User: What is the target?

Model: It is a DM2 domain-containing protein from Vitrella brassicaformis, or possibly one domain of it. The site is mostly helical, with hydrophobic side chains bordered by lysines and arginines.

User: I have the target sequence: MAAAAAAKKVGGLHKAMQLSPALASFMGRKQASRIDVNKAIWAHIKQNNLQKEKELRTILPDAQLKPLLSDREELNMFELPRELNKHFTKLPEADK

And the starting minibinder, 88 residues long: QSAGPYSLRIRNESDRRLVERYAGRFDELLFDPEARRELKSTDLYRQAEEVARKYREEGDEVSADMWYLTFLGFVSVNPEYLERELAQ

In silico complex, binder last:
């Protein structure tokens, strides 16, 4: 059942992760969950009008987002997970 | 060169109402069992599942597992865009 698998993955999205230096600089802290980062990324996108006119699913990274998104000039919003995943590392030994 | 078939569109009023109800309440839509049940019955959810399926076919399990979070991030800050998609 896809529902049980989805619930498990969502639970993991709350876990604190170690952030790459670039993502930590963007977030202002060295650790955050995937959910926290996703919320901050979308808030930044909206506040800075980084969506393509008449095609809001297309993201136009600014200077702050480009280091997180492989210096892309344009990407579809569904590419965000793959790009952002590069910036997360599991915390050692599931402590801390 | 858009990445894949991702035309997530609101095509009915029940989907629009769900998005409006949970606009700005991202965590509730992700984790409230009642909200998740409602979401899973929508056309939007079926469209998003197709995107996830394509990511799995490409071997990109992270994107497949996170499509839901990306989708909800988008709708939580763009509820008015989705309303305009319904209104012609």
């Amino acid at each position: 059942m896809a529902a049980a698998a989805a619930a498990k993955k969502v639970g993991g999205l709350h876990k604190a992760m170690q952030l790459s230096p670039a993502l930590a600089s963007f977030m202002g802290r060295k650790q955050a969950s995937r959910i926290d980062v996703n919320k901050a990324i979308w808030a930044h996108i909206k506040q800075n009008n980084l969506q393509k006119e008449k095609e809001l699913r297309t993201i136009l990274p600014d200077a702050q987002l480009k280091p997180l998104l492989s210096d892309r000039e344009e990407l579809n919003m569904f590419e965000l997970p793959r790009e952002l995943n590069k910036h997360f590392t599991k915390l050692p030994e599931a402590d801390k | 060169q858009s990445a894949g078939p991702y035309s997530l569109r609101i095509r009915n009023e029940s989907d629009r109402r769900l998005v409006e109800r949970y606009a700005g309440r991202f965590d509730e839509l992700l984790f409230d069992p009642e909200a998740r049940r409602e979401l899973k019955s929508t056309d939007l959810y079926r469209q998003a599942e197709e995107v996830a399926r394509k990511y799995r076919e490409e071997g990109d399990e992270v994107s497949a597992d996170m499509w839901y979070l990306t989708f909800l991030g988008f709708v939580s800050v763009n509820p008015e865009y989705l309303e305009r998609e319904l209104a012609q």

How do they meet?

Model: Mainly through the binder's helix 5, where Met66, Trp67, Leu69, Thr70, Phe74 and Val77 cover target residues including Ile35, Trp42, Met77, Phe78 and Pro81. Acidic binder residues pair with the target's Lys39, Lys46 and Arg82. Every structure and outcome here is predicted from modelled complexes, not measured.

User: What do the binder mutations Arg36Asn and Glu85Met do?

Model: The mutant ranks level with the starting design, which remains the incumbent. Position 36 in helix 3 and position 85 in helix 6 make no lasting contact with the target before or after, which probably explains the tolerance.

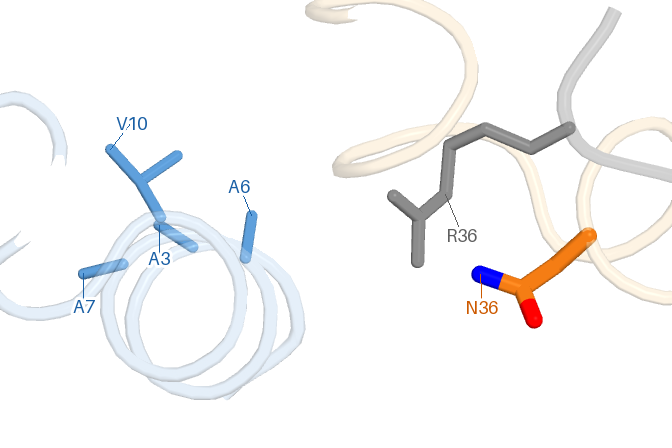
Arg36Asn near the target's Ala6, Ala7 and Val10, with the old side chain gray, the new one orange and target residues blue. Each close-up shows one of several predicted models, with close polar atoms joined by dashes; some don't hold up in repeat predictions, and the text doesn't count them.

User: And Phe31His with Phe74Tyr?

Model: That mutant ranks lower, and the model cannot place it reliably. In the incumbent, Phe31 of helix 2 rests against the target's His14 and Ile35, while Phe74 nestles among its Trp42, Leu56, Arg57 and Met77. Both mutations add polarity to largely hydrophobic contacts, a plausible cost, though either could be responsible.

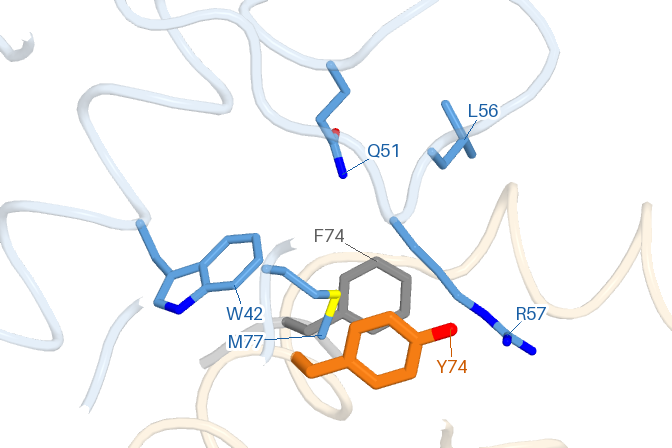
Phe74Tyr among the target's Trp42, Leu56, Arg57 and Met77.

User: How about Ala3Asp and Asn78Glu?

Model: The pair underperforms in silico, leaving the binding mode uncertain. Ala3 lies in a loop away from the interface, whereas Asn78, just past helix 5, hydrogen-bonds to the target's Gln51. A longer, charged glutamate may fit that spot poorly, but its effect is not isolated.

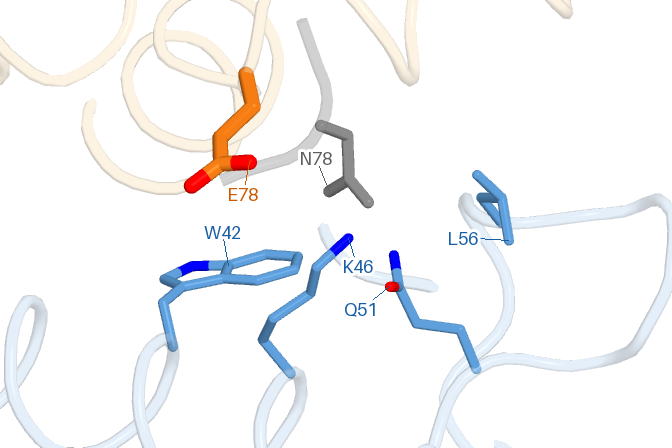
Asn78Glu, overlaid on the earlier pose, with the target's Trp42, Lys46, Gln51 and Leu56.

User: What happens with Leu30Phe and Met66Gln?

Model: This mutant ranks far higher and becomes the incumbent. In helix 2, Leu30 only grazes the target's Val10 and Ile35, while the larger phenylalanine settles against both. In helix 5, Gln66 keeps methionine's contacts with the target's Arg34 and Pro81 and adds a hydrogen bond to Arg34. Fuller hydrophobic contact and a polar tip beside arginine may both help.

The binder also repositions, bringing its Tyr22 against the target's Ala43 and Lys46 and drawing its Trp67 away from the target's Phe78.

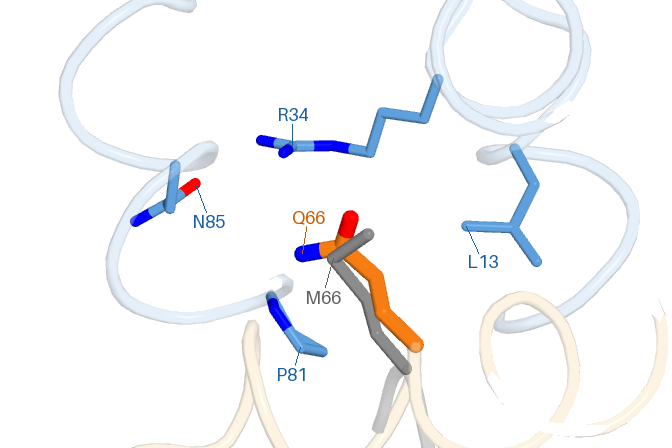
Met66Gln beside the target's Leu13, Arg34, Pro81 and Asn85.

User: On that background, what about Glu61Asp and Trp67Leu?

Model: The mutant outperforms the incumbent in silico by a wide margin and replaces it. Loop residue Glu61 has no regular partner, but Asp61 makes a backbone hydrogen bond to the target's Asn85. Leu67 sits against the target's Phe78, which tryptophan only brushes, so the smaller side chain may let helix 5 seat better.

The binder moves again, giving up the Tyr22 contacts. Its Ser7 and Leu8 now hydrogen-bond to the target's Arg57, and Leu8 also meets Phe78. The credit cannot be divided between the mutations.

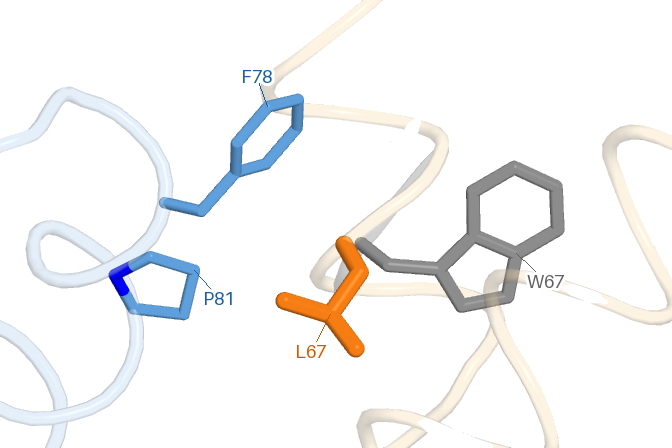
Trp67Leu next to the target's Phe78 and Pro81.

User: Where do Ala3Gly and Glu80Lys leave it?

Model: Ranked much lower. Position 3 is clear of the target either way. Glu80, in helix 6, lightly touches the target's Leu56, and lysine loses that contact. The binder shifts, and its Ser7 and Leu8 release the target's Arg57. Such small direct changes explain little, though a new positive charge near the target's Lys46 and Arg57 may be unfavorable.

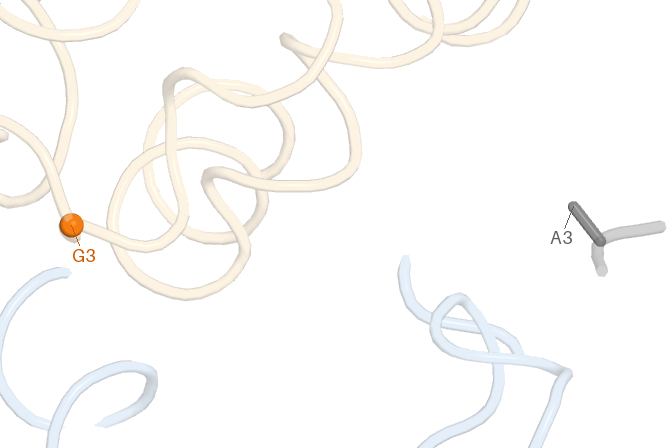
Ala3Gly, with the old binder overlaid on the new pose and no target residue close enough to draw.

User: What about Asp27Ser with Phe71Met?

Model: The mutant underperforms badly in silico, and no dependable complex emerges. Asp27 in helix 2 only skims the target's Ile35, but Phe71 in helix 5 lies against its Met77 and Phe78. Replacing that rigid ring with a flexible chain seems the likelier cause, although lost negative charge could matter too.

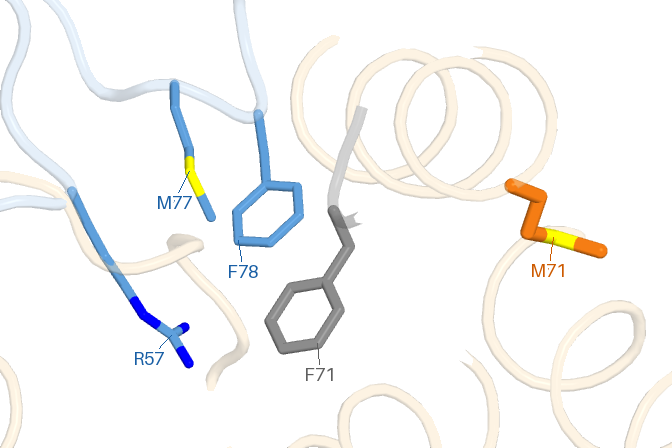
Phe71Met, overlaid on the earlier pose, with the target's Arg57, Met77 and Phe78.

User: Suppose Phe30Leu and Asp61Glu restore those two starting residues?

Model: The result ranks far lower. In the incumbent's pose, Phe30 leans on the target's Leu13, whereas leucine meets its Val10 and Ile35 as the binder moves. Glu61 lacks the backbone hydrogen bond to the target's Asn85, and the binder's Leu8 loses its bond to Arg57. Gln66 and Leu67 therefore seem insufficient by themselves, with Phe30, Asp61 or both contributing.

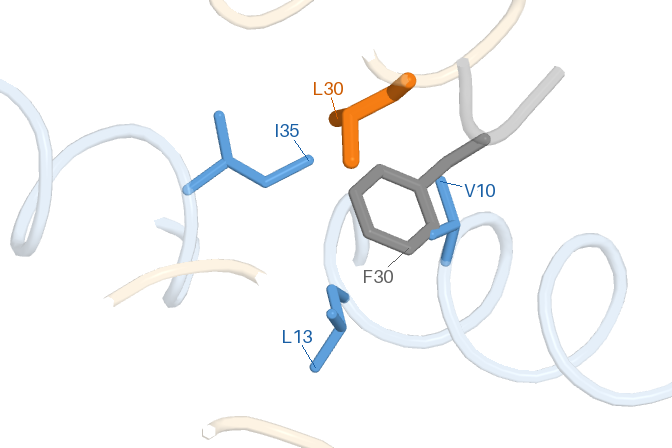
Phe30Leu with the target's Val10, Leu13 and Ile35.

User: And Gln1Glu with Asp61Pro?

Model: This ranks far below the incumbent. Neither residue at position 1 engages the target. Pro61 loses the bond to the target's Asn85, and in the altered pose the binder's Leu8 leaves the target's Arg57 and Phe78. Since glutamate also lacks the Asn85 bond, aspartate may favor a loop shape that neither replacement reproduces.

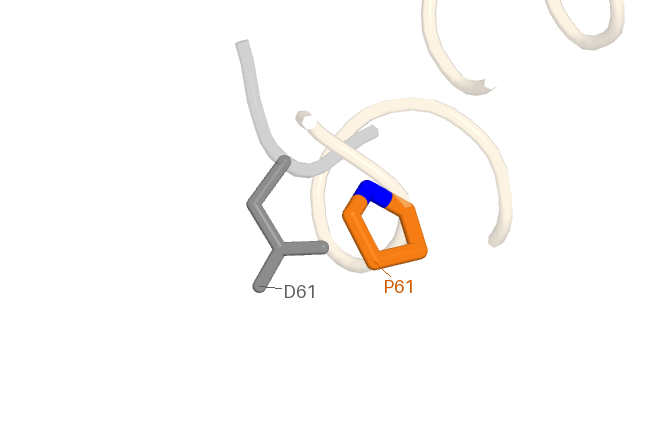
Asp61Pro, with no target residue near enough to be shown.

User: How do Gln66Glu and Asn78Gly fare?

Model: They underperform heavily in silico, with no trustworthy placement. In the incumbent, Gln66 contacts the target's Arg34 and Pro81 and hydrogen-bonds to its Asn85. Asn78 hydrogen-bonds to the target's Lys46 and touches its Leu56. Glutamate cannot donate a hydrogen bond as glutamine does, and glycine removes a side chain altogether, so either could unsettle the interface.

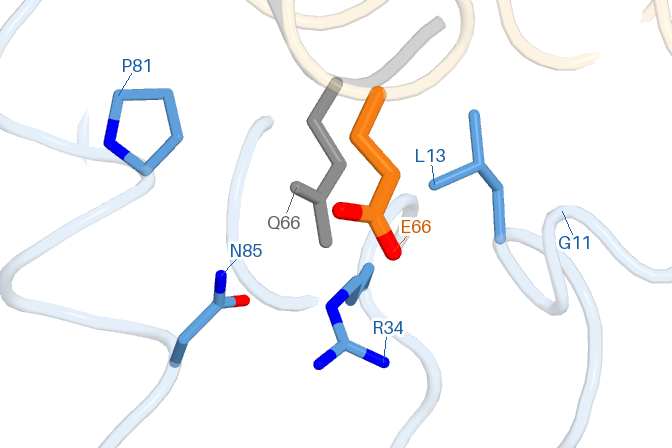
Gln66Glu, overlaid on the earlier pose, near the target's Leu13, Arg34, Pro81 and Asn85.

User: What comes of Gln1Asn and Asp60Ser?

Model: The ranking is essentially unchanged, so the incumbent stays. Position 1 remains free of the target. Loop residue Asp60 forms a salt bridge with the target's Arg82, and serine keeps the contact without the charge pairing. That bridge appears dispensable, perhaps because water competes for it.

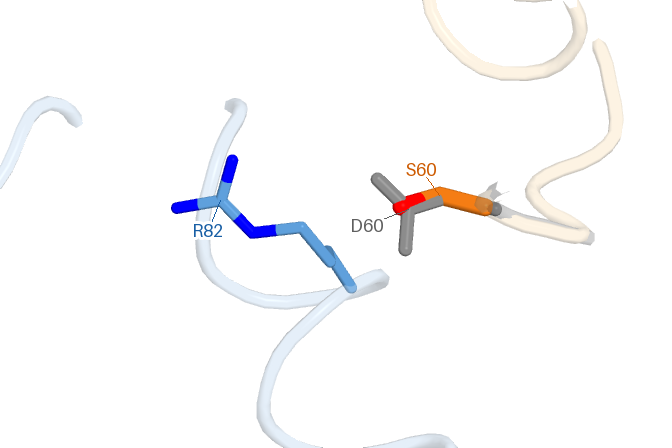
Asp60Ser beside the target's Arg82.

User: What about Tyr6Glu and Lys40Met?

Model: That mutant ranks lower. Tyr6, in the N-terminal loop, makes glancing contact with the target's Asn76 and Phe78, which glutamate loses. Position 40 in helix 3 stays off the interface. The binder's Ser7 and Glu85 also lose their links to the target's Arg57, and its Phe71 parts from Met77. Tyrosine may help position the loop, though an indirect effect of Met40 is possible.

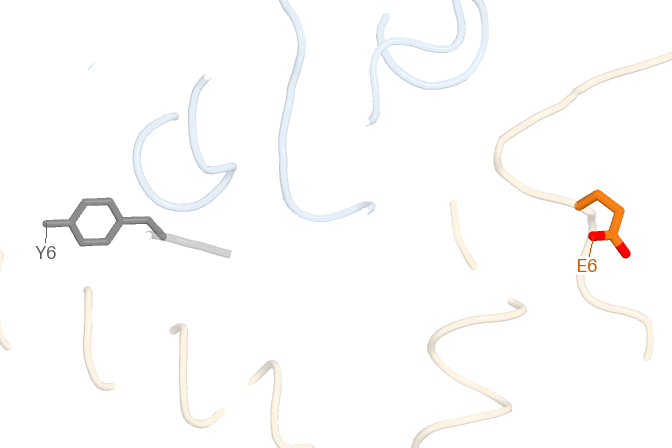
Tyr6Glu, with the old binder overlaid on the new pose and no target residue within drawing range.

User: And Leu8Asp together with Phe71Tyr?

Model: The ranking falls much lower, and both positions disengage as the binder shifts. Asp8 retains neither leucine's contact with the target's Phe78 nor its backbone hydrogen bond to Arg57. Tyr71 comes away from the target's Met77 and Phe78. A carboxylate and a hydroxyl are both costly to bury, so this patch probably prefers nonpolar partners.

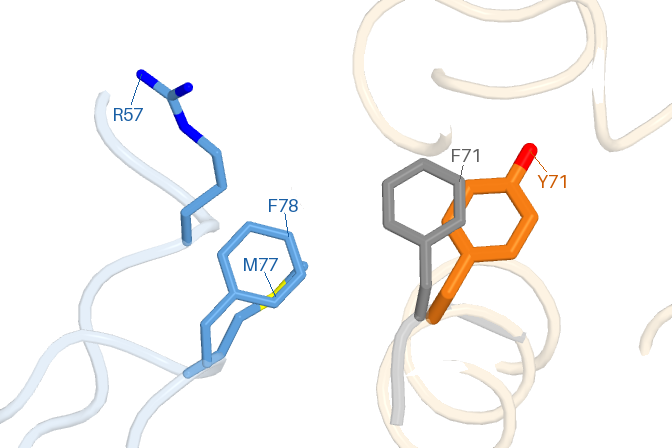
Phe71Tyr with the target's Arg57, Met77 and Phe78.

User: What do Ser2Lys and Asp65Ala do?

Model: In silico, they underperform by a large margin. Position 2 has no target partner in either form. Asp65 in helix 5 rests against the target's Leu13, while alanine meets its Val10 in a changed pose that detaches the binder's Ser7 and Leu8. These contacts do not readily explain the drop, though both mutations make the binder more positive against a basic site.

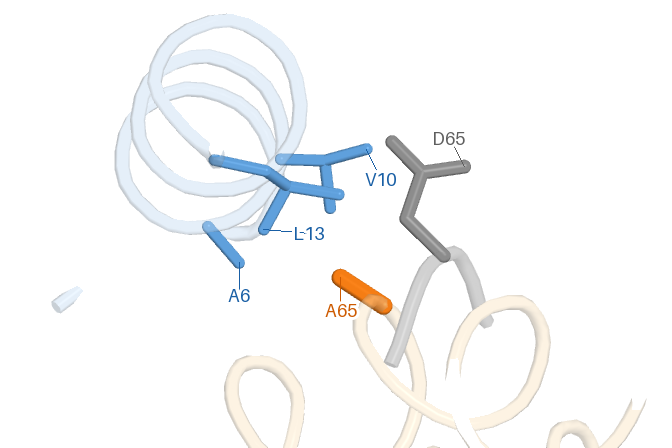
Asp65Ala near the target's Ala6, Val10 and Leu13.

User: How about Glu58Ser and Asp60Asn?

Model: The mutant ranks about even with the incumbent and is not carried forward. Position 58 in helix 4 does not engage the target before or after. Asn60, like serine, stays against the target's Arg82 without a salt bridge. Removing two acidic residues here costs little, so location seems to matter more than net charge.

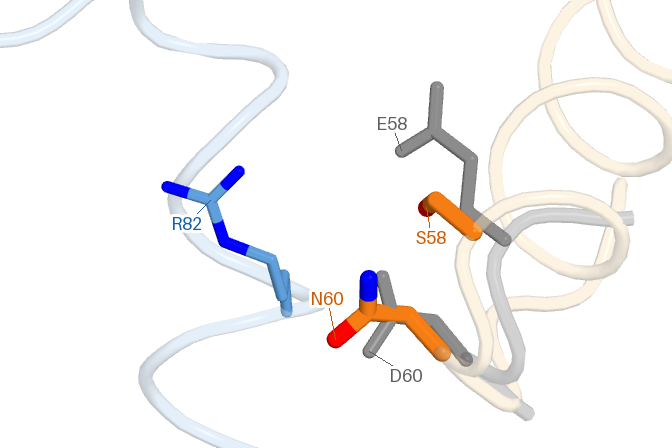
Asp60Asn and Glu58Ser with the target's Arg82.

User: What happens with Asp27Glu and Glu80Arg?

Model: They rank far lower. Position 27 trades a faint contact with the target's Ile35 for equally faint ones with its Val10 and His14. Arg80 loses the light touch on the target's Leu56, and the binder shifts, again freeing its Ser7 and Leu8. The resemblance to the Glu80Lys mutant suggests that positive charge is unwelcome at position 80, although neither mutant tests that alone.

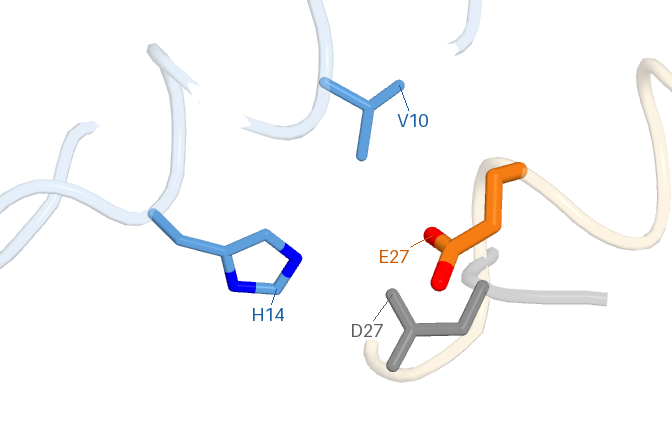
Asp27Glu, with the old binder overlaid on the new pose, near the target's Val10 and His14.

User: And Val62Asn with Phe74Ile?

Model: This mutant underperforms sharply in silico, and its position on the target is unresolved. Loop residue Val62 normally lies against the target's Pro81 and Arg82, where asparagine would offer less nonpolar surface. Isoleucine is hydrophobic, but may not fill Phe74's place among the target's Trp42, Leu56, Arg57 and Met77. Together with the Phe74Tyr mutant, this hints that both shape and polarity matter there.

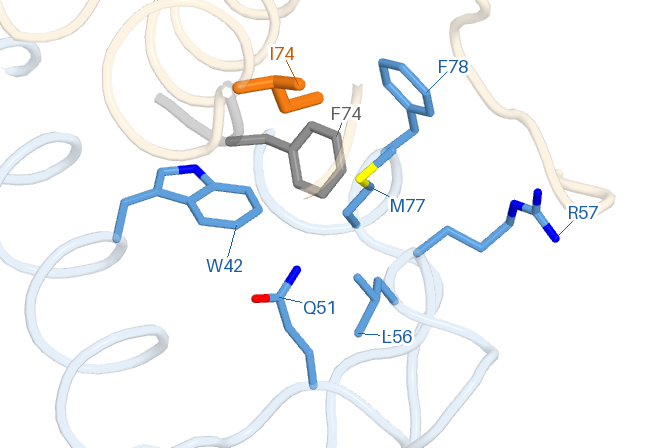
Phe74Ile among the target's Trp42, Leu56, Arg57, Met77 and Phe78.

User: Which design is best overall?

Model: The one carrying Leu30Phe, Glu61Asp, Met66Gln and Trp67Leu. It ranks far higher than the start, and its interface is predicted with confidence.

Its sequence is: QSAGPYSLRIRNESDRRLVERYAGRFDELFFDPEARRELKSTDLYRQAEEVARKYREEGDDVSADQLYLTFLGFVSVNPEYLERELAQ

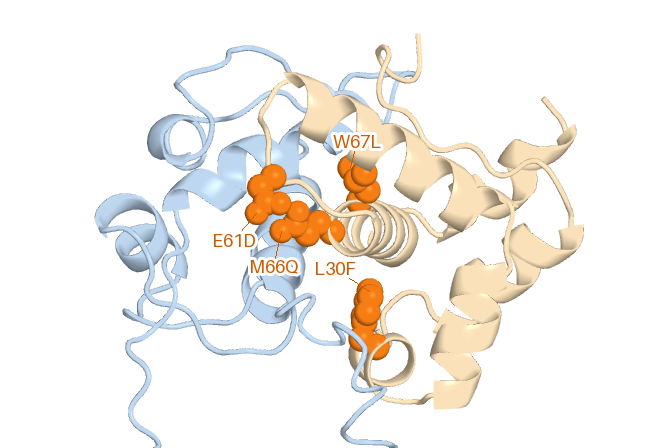
The final complex, with the target pale blue, the binder pale orange and side chains that differ from the start as orange spheres.

User: So what does this target want from a binder?

Model: The predictions favor a hydrophobic face on helix 5. Phe74 sits by the target's Trp42 and Leu56, Phe71 and the compact Leu67 cover its Phe78, and Leu69, Thr70 and Val77 complete the face. Nonpolar Leu8, Phe30 and Val62 extend it to the target's Phe78, Leu13 and Pro81.

Around that core, they favor hydrogen bonds: the binder's Asp61 and Gln66 to the target's Asn85, its Asn78 to Lys46, and its Ser7 and Leu8 to Arg57. Position 60 tolerates small neutral polar residues.

They disfavor replacing Phe71 or Phe74, putting polar groups on the hydrophobic contacts, changing Asp61, Asp65 or Asn78, and placing positive charge at position 80. Because the mutations come in pairs, each single-position preference remains an inference.